# Reading a Nanobody's Interface with a CbtA Family Toxin

The target is a CbtA family protein from Serratia, the toxin part of a toxin–antitoxin system. The binder is a nanobody, and residues are numbered in sequence along each chain.

Target sequence: MKTTAIELGGLPAPAIYQQLLTFLLDRHYGLTLNDTPYSDPEAVRTQIDTGASIQETINDLVEEHCLVRIDRNLRPWMEHSAYLSAGDILRAYRAIGLSLQKS

Starting nanobody: QVQLQESGGGLVQAGGSLRLSCAASGSIFRILFMGWYRQAPGKEREFVAAIRSSGRTKYADSVKGRFTISRDNAKNTVYLQMNSLKPEDTAVYYCAVLLFRRGESIYWGQGTQVTVSS

Predicted starting complex, target first:
Amino acid sequence: MKTTAIELGGLPAPAIYQQLLTFLLDRHYGLTLNDTPYSDPEAVRTQIDTGASIQETINDLVEEHCLVRIDRNLRPWMEHSAYLSAGDILRAYRAIGLSLQKS
Amino acid sequence: QVQLQESGGGLVQAGGSLRLSCAASGSIFRILFMGWYRQAPGKEREFVAAIRSSGRTKYADSVKGRFTISRDNAKNTVYLQMNSLKPEDTAVYYCAVLLFRRGESIYWGQGTQVTVSS
């Protein structure tokens, strides 16, 4: 799958992986990294070892803990998935890339 | 509290097969990941295979097509079927389980020796 420059060479470095998890969990579910196993670097390493995408890692949490999106309030009348979409991931990569480029 | 019990290791000739088992017991809720790592003498521990809660499997390139991971959800047990074994597969194999919980969430077995003779 081709997305951003970060994804072109494989999975992002562990620190960037955690940063993306932090961003997506907060934005879409209102959770911190500490609410999940992924505050533990060894747990993050298992996801990187398996080649798990950020999308797959979070969607496993959504499924296993029945997480609910908090960013659907603008369209409460529509049925919508609790899972992250490819679009959500792309927007997160852009947000993180812009922040890193400015420092 | 979580316990992992590995079994099925041993000595086998090249080209042979073994099946490893790892049973998880104790306070087991919300398994995100069950899998296997291995460590050969003088080498770092390396990933072998995993099965995620979704049922998706992942394999290290060195074992693809020869090893098959599967899970029995009723018994919280993961299996590794190892076929066409090679001497380079010789290692201690460790079961790993990741649970959805705060704090310490990843658990490791004590390891089971697999030795493949030429």

Nothing here was measured in a laboratory: the structures are models, and every effect on binding is a prediction.

## CDR1, CDR2 and the far end of CDR3

What happens when L32, in CDR1, becomes polar through L32→N? The mutation is predicted to boost binding, and N32 joins the working design. L32 rested against the target's P37, L61 and E64. N32 instead makes a hydrogen bond to the target's Y38, while the binder's R30 gains a salt bridge with the target's E64. A likely reason is that a polar side chain suits this mixed surface, with its tyrosine and acids, better than a greasy one.

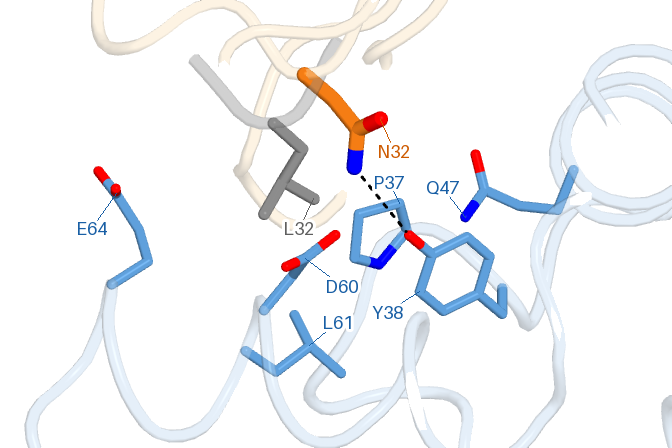
The L32→N mutation beside target residues P37, Y38, D60, L61 and E64, with the old side chain in gray, the new one in orange and the target in blue. Each close-up shows one of several predicted models, with close polar atoms joined by dashes; a bond that most other predictions lack is treated as absent in the text.

Can the working design take two mutations at once, R30→T in CDR1 and I106→F in CDR3? Together they are predicted to diminish binding severely, so both are dropped. R30 holds the target's E64 through a salt bridge, and I106 nestles against the target's E42 and T46. Threonine has no charge to offer E64, and phenylalanine is bulkier than isoleucine. Either change could be at fault, and the model offers no dependable position for the new side chains.

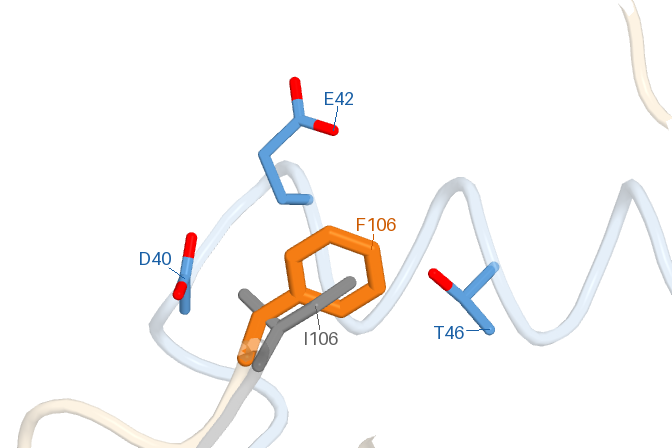
The I106→F mutation beside target residues D40, E42 and T46.

What if position 106 gets smaller instead, with I106→V, while CDR2 changes by A50→S? This pair is predicted to boost binding, and both mutations enter the working design. V106 keeps I106's contacts with the target's E42 and T46, adds A43, and its backbone hydrogen-bonds to the target's D40. S50 only grazes the target's T50, which A50 had touched more fully. The binder's S105 also gains hydrogen bonds to the target's P37 and D40, though N32 loses its bond to Y38 and R52 its salt bridge with E56. The slimmer valine may let the loop sit closer, but the two mutations are not separated.

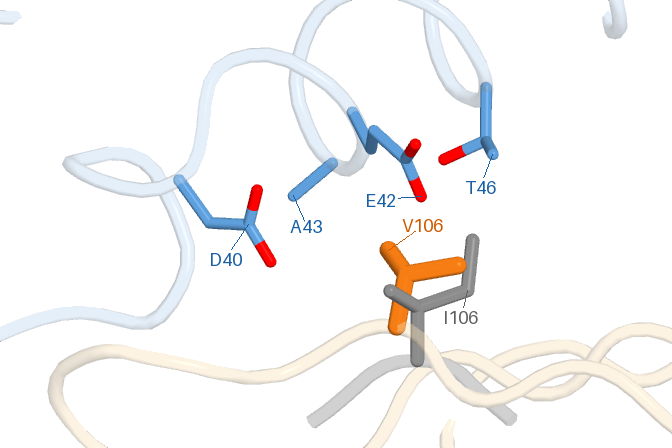
The I106→V mutation beside target residues D40, E42, A43 and T46.

## The middle of CDR3, with a return to CDR1 and CDR2

Does R102, in CDR3, need its long charged side chain, or will R102→S do? The mutation is predicted to diminish binding, and R102 stays. The arginine's side chain hydrogen-bonds to the backbone of the target's N34 and lies against the target's D35. Serine keeps the D35 contact but loses the hydrogen bond. That loss is visible in the model, but one swap cannot show that it causes the drop.

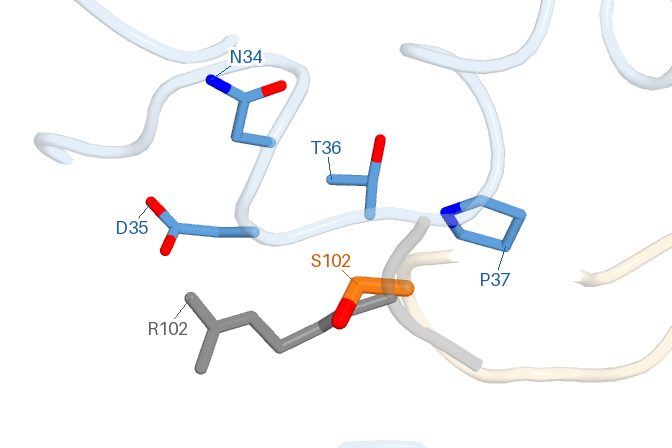
The R102→S mutation beside target residues N34, D35, T36 and P37.

How does CDR3 respond to more bulk at two places, R101→W and V106→I? Binding is predicted to diminish sharply, and the working design is unchanged. R101 makes only light contact with the target's T36 and P37, whereas V106 is well buried against E42, A43 and T46 of the target. Both new side chains lack a reliable placement. Extra size is a plausible problem, but the pair does not show at which position.

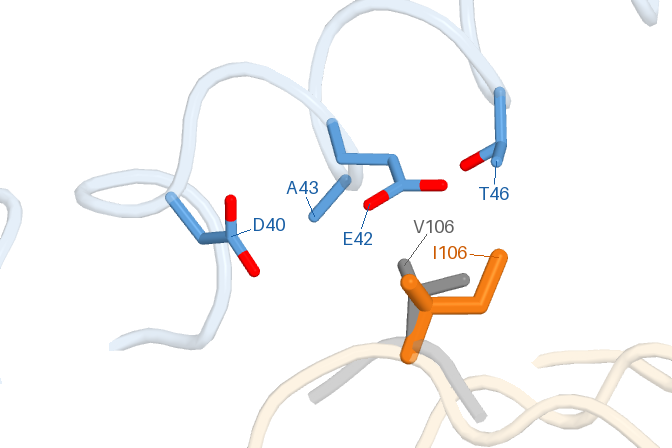
The V106→I mutation beside target residues D40, E42, A43 and T46.

Would larger hydrophobic groups help at two lightly used positions, through S50→L in CDR2 and L99→W in CDR3? The prediction is a large loss of binding, and neither mutation is kept. S50 grazes the target's T50 and L99 grazes the target's P37, so little contact was there to lose. The trouble may lie in fitting the added bulk, but the contacts cannot confirm this or assign it to one residue.

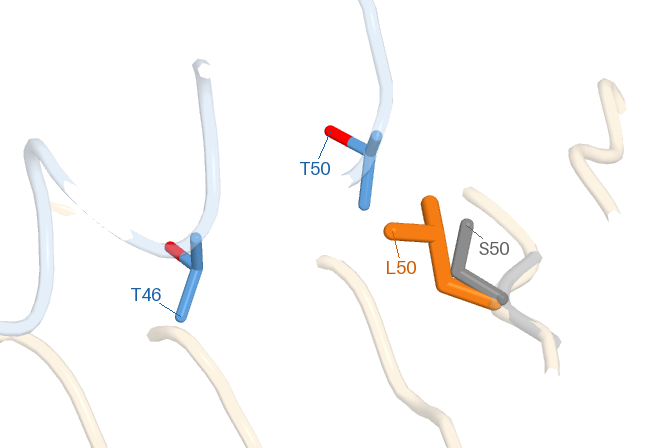
The S50→L mutation, laid onto the earlier design's pose, beside target residues T46 and T50.

What if N32 goes back to leucine, N32→L, while CDR3 takes E104→M? Together they are predicted to diminish binding, and N32 and E104 both remain. L32 regains packing against the target's L61 and E64, and the binder's R52 picks up a salt bridge with the target's D60. In exchange, R30 loses its salt bridge with E64 and F33 loses its contact with T50. Position 104 merely skims the target's D40 before and after. The result agrees with the earlier preference for asparagine at 32, although E104→M clouds the comparison.

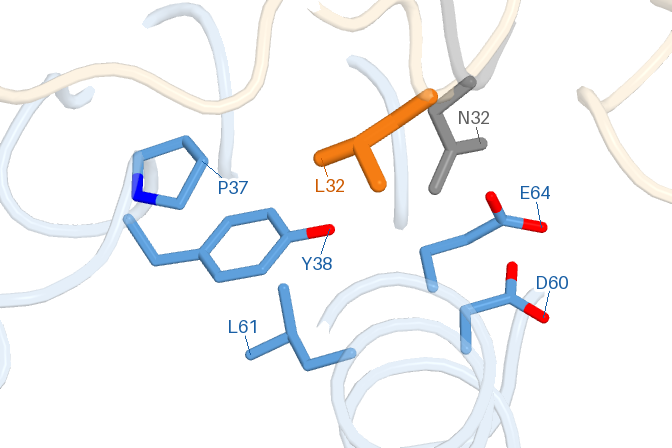
The N32→L mutation beside target residues P37, Y38, D60, L61 and E64.

Can two neighbors in CDR3 both turn more polar or charged, with S105→R and V106→N? Binding is predicted to fall steeply, and the working design keeps S105 and V106. The S105 side chain hydrogen-bonds to the backbone of the target's P37, and its own backbone bonds to the target's D40. V106 fills a spot by E42, A43 and T46. Arginine is far larger than serine, and asparagine is less suited than valine to nonpolar packing. Either could upset the loop, and the two effects remain tangled.

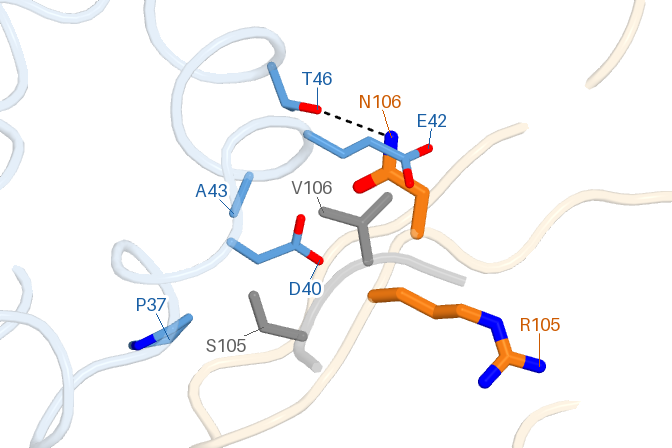
The S105→R and V106→N mutations beside target residues P37, D40, E42, A43 and T46.

## R52 in CDR2, and the CDR3 loop opposite

How much depends on R52, in CDR2, if R52→S is the only mutation? A great deal, it seems: binding is predicted to diminish severely, and R52 stays. The arginine hydrogen-bonds to the target's Q47 and T50, near the acidic E56 and D60. Serine is short and neutral, so it probably cannot replace either the reach or the positive charge.

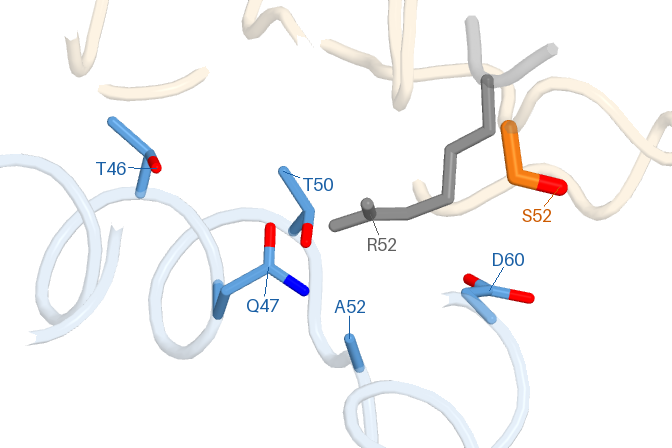
The R52→S mutation beside target residues T46, Q47, T50, A52 and D60.

What does a negative charge do at position 105, through S105→D? It is predicted to diminish binding by a wide margin, and the serine is retained. S105 sits against the target's P37, with hydrogen bonds to P37 and D40. Aspartate is only a little larger than serine, but it brings a negative charge close to the target's own D40. Repulsion between the two is a reasonable explanation.

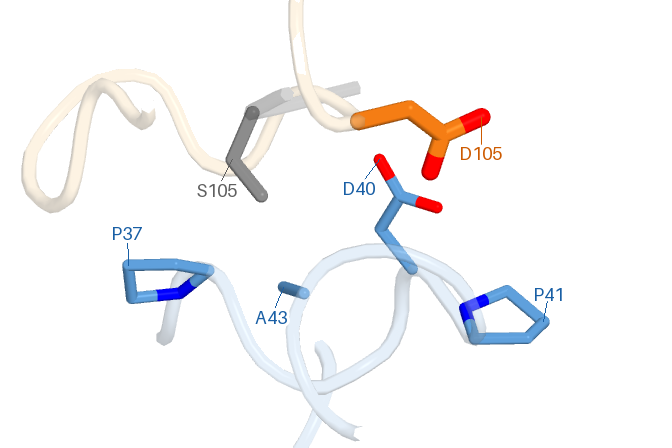
The S105→D mutation, laid onto the earlier design's pose, beside target residues P37, D40, P41 and A43.

Does position 106 accept a slightly longer hydrophobic residue, V106→L? On its own, this mutation is predicted to cut binding heavily, so valine remains. V106 packs against the target's E42, A43 and T46, and its backbone bonds to D40. Leucine is just as greasy but larger, which suggests that the limit here is size or shape rather than polarity alone.

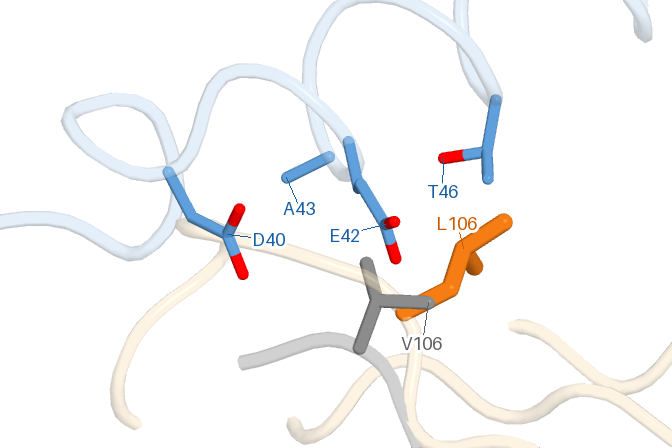
The V106→L mutation, laid onto the earlier design's pose, beside target residues D40, E42, A43 and T46.

Can both CDR3 arginines give way to hydrophobic residues, R101→L and R102→I? The pair is predicted to diminish binding strongly, and both arginines stay. I102 still touches the target's D35 and also reaches T36, while L101 skims P37. Lost are R102's hydrogen bond to the backbone of N34 and the bond from S105's backbone to D40. Removing two positive charges near acidic D35 and D40 may hurt, though the share of each mutation is unknown.

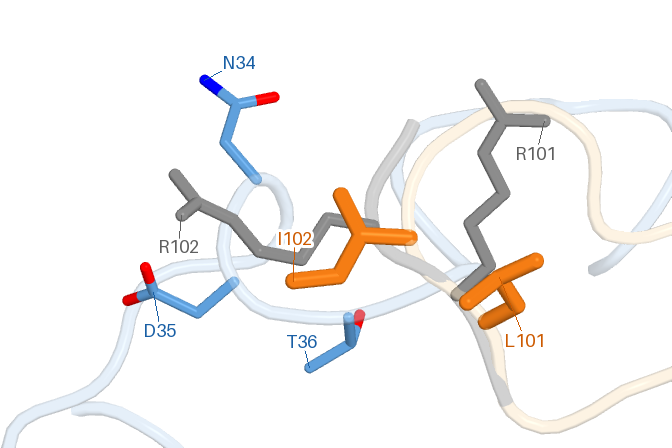
The R101→L and R102→I mutations beside target residues N34, D35 and T36.

What if R102 alone becomes the rigid residue proline, R102→P? This time binding is predicted to improve, and P102 enters the working design. Like serine, proline gives up the hydrogen bond to N34 while keeping contact with the target's D35, so that bond cannot be what decides the outcome here. What is new is a backbone-to-backbone hydrogen bond between the binder's G103 and the target's T36. Proline restricts the backbone, which may help hold the loop in a useful shape.

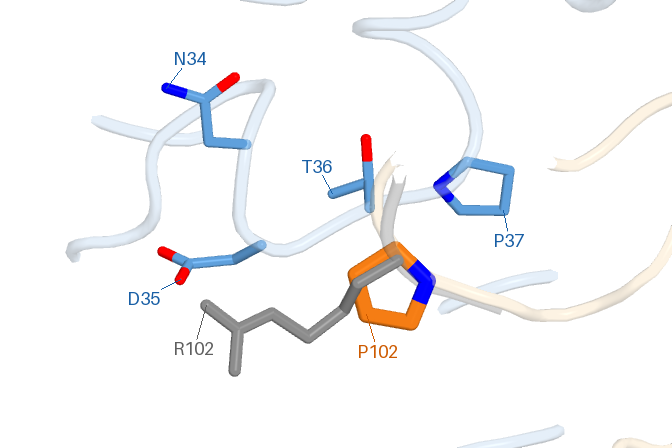
The R102→P mutation beside target residues N34, D35, T36 and P37.

Could aromatic residues serve at two central positions, R52→W in CDR2 and V106→Y in CDR3? Binding is predicted to drop drastically, and both are rejected. Tryptophan lacks the positive charge that R52 brings to its place by the target's Q47 and T50, and tyrosine is much bulkier than the valine packed by E42, A43 and T46. Both changes look unfavorable, but this round cannot divide the blame.

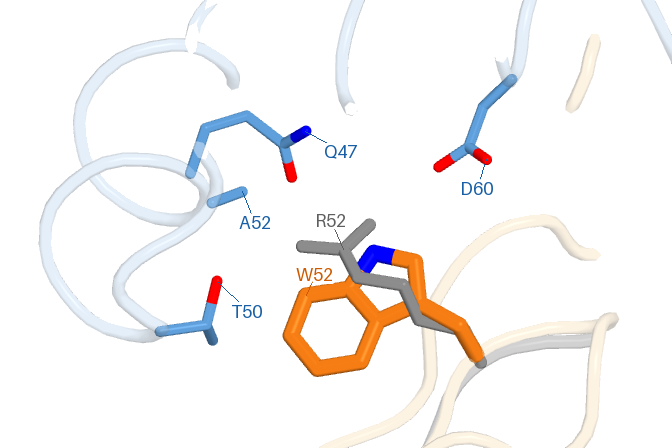
The R52→W mutation, laid onto the earlier design's pose, beside target residues Q47, T50, A52 and D60.

## Back to R52, then along the rest of CDR3

With P102 in place, does R52→S fare differently? No: binding is again predicted to diminish severely, and R52 is kept. S52 barely reaches the target's D60 and loses the hydrogen bonds to Q47 and T50. The binder's K58 gains a salt bridge with E56 and F100 gains contact with H65, yet these do not appear to compensate. Serine's lack of length and charge remains the simplest explanation.

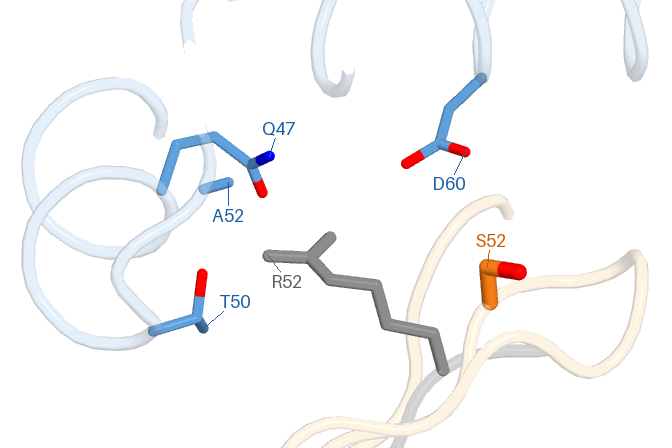
The R52→S mutation beside target residues Q47, T50, A52 and D60.

Can G103, in CDR3, carry a small side chain, G103→S? The mutation is predicted to diminish binding greatly, so the glycine stays. G103's backbone bond to the target's T36 disappears, as do S105's hydrogen bonds to P37 and D40. R30 gains one to the backbone of E64, which seems a poor trade. Glycine can adopt backbone shapes that other residues cannot easily reach, and the loop may rely on that freedom.

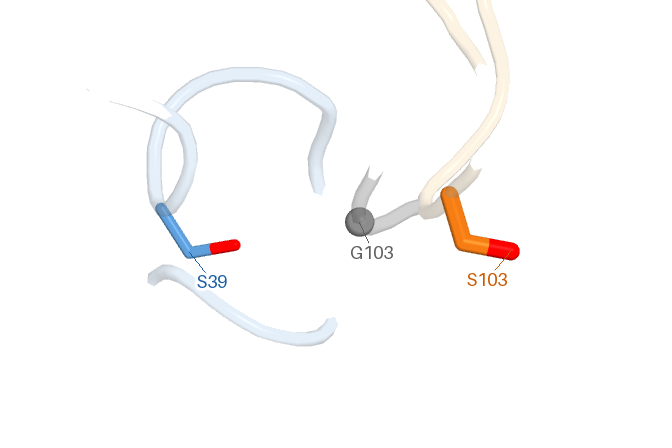
The G103→S mutation beside target residue S39.

What do two changes at the edge of CDR3 do, L99→F and E104→K? Together they are predicted to boost binding, and both join the working design. Their direct contacts hardly move: position 99 still brushes the target's P37, and position 104 still brushes D40. Replacing a negative charge with a positive one near the acidic D40 is a sensible reason for a gain, but the contacts do not prove it, and F99 may contribute too.

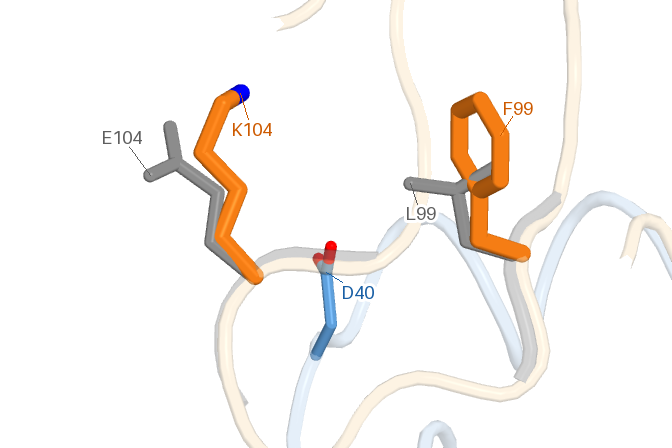
The L99→F and E104→K mutations beside target residue D40.

## The aromatic residue in CDR1

Is F33, in CDR1, replaceable by a smaller hydrophobic residue, F33→V, alongside R101→H in CDR3? Predicted binding stays about the same, so the working design is left as it was. V33 keeps contact with the target's T50 but loses T46, and H101 touches only P37. New hydrogen bonds from N32, R56 and K58 appear while both of S105's vanish, so gains and losses may roughly cancel.

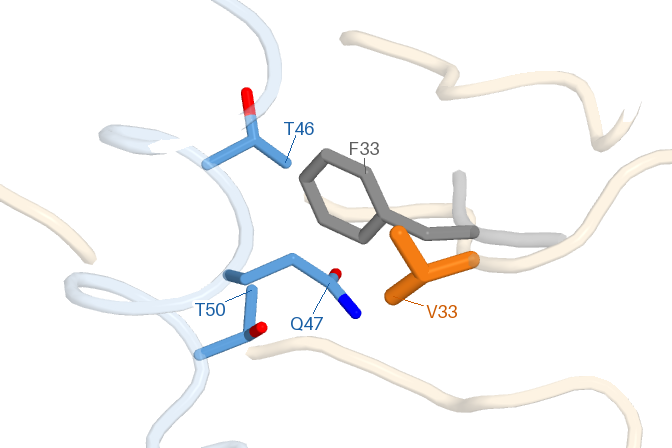
The F33→V mutation beside target residues T46, Q47 and T50.

And if the same position becomes charged, F33→D? Binding is predicted to collapse, and F33 stays. The phenylalanine packs against the target's T46 and T50. Aspartate is smaller and negatively charged, so it probably cannot supply the nonpolar contact this spot uses.

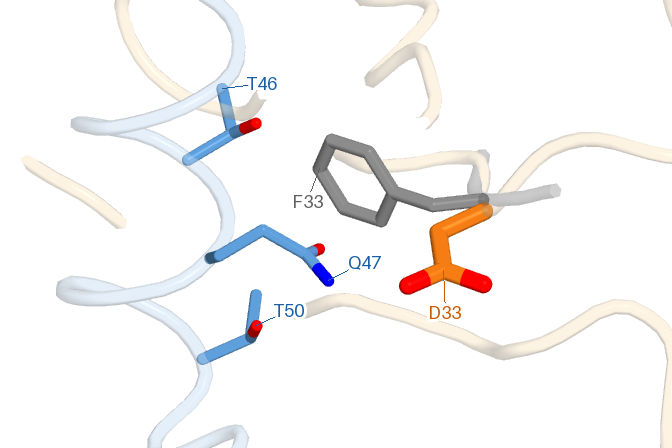
The F33→D mutation, laid onto the earlier design's pose, beside target residues T46, Q47 and T50.

## The design at the end

The best design overall is the one formed by L99→F and E104→K. It differs from the start by L32→N, A50→S, L99→F, R102→P, E104→K and I106→V, and is predicted to bind far better.

Final nanobody: QVQLQESGGGLVQAGGSLRLSCAASGSIFRINFMGWYRQAPGKEREFVASIRSSGRTKYADSVKGRFTISRDNAKNTVYLQMNSLKPEDTAVYYCAVLFFRPGKSVYWGQGTQVTVSS

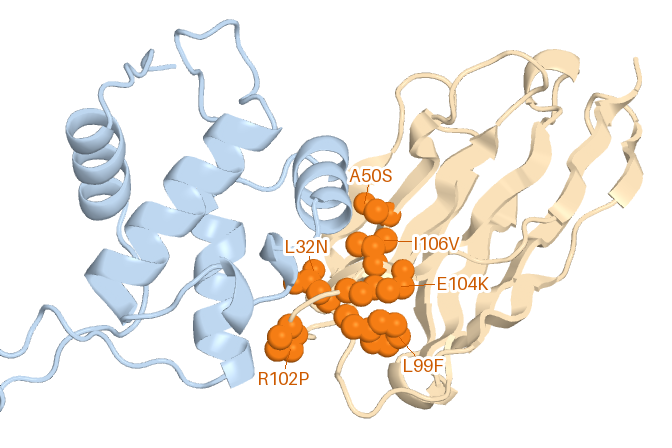
The whole final complex, with the target in pale blue, the binder in pale orange and the changed side chains as orange spheres.

## What this target wants from a binder

The predictions favor a compact CDR3 held closely against the target's stretch from D35 to T46. Position 106 wants valine: leucine alone is strongly unfavorable, and every other replacement for valine failed in company with a second mutation. Position 105 wants a small, neutral serine, with aspartate a clear thing to avoid beside D40. Position 103 wants glycine. Position 102 favors proline over arginine, and arginine over serine.

In CDR2, R52 is the firmest requirement. A long, positively charged side chain suits the ground around Q47, T50, E56 and D60, and serine failed there twice. In CDR1, asparagine is preferred to leucine at 32, and position 33 needs a hydrophobic side chain, with phenylalanine or perhaps valine acceptable and aspartate not. R30 pairs sensibly with E64, though its only replacement was tested together with another change.

Some lessons stay tentative. Serine at 50, phenylalanine at 99 and lysine at 104 all arrived in pairs, so their separate value is unknown. Broadly, the predictions favor positive charge near this target's acids, and caution about adding bulk or negative charge where the loops already fit closely.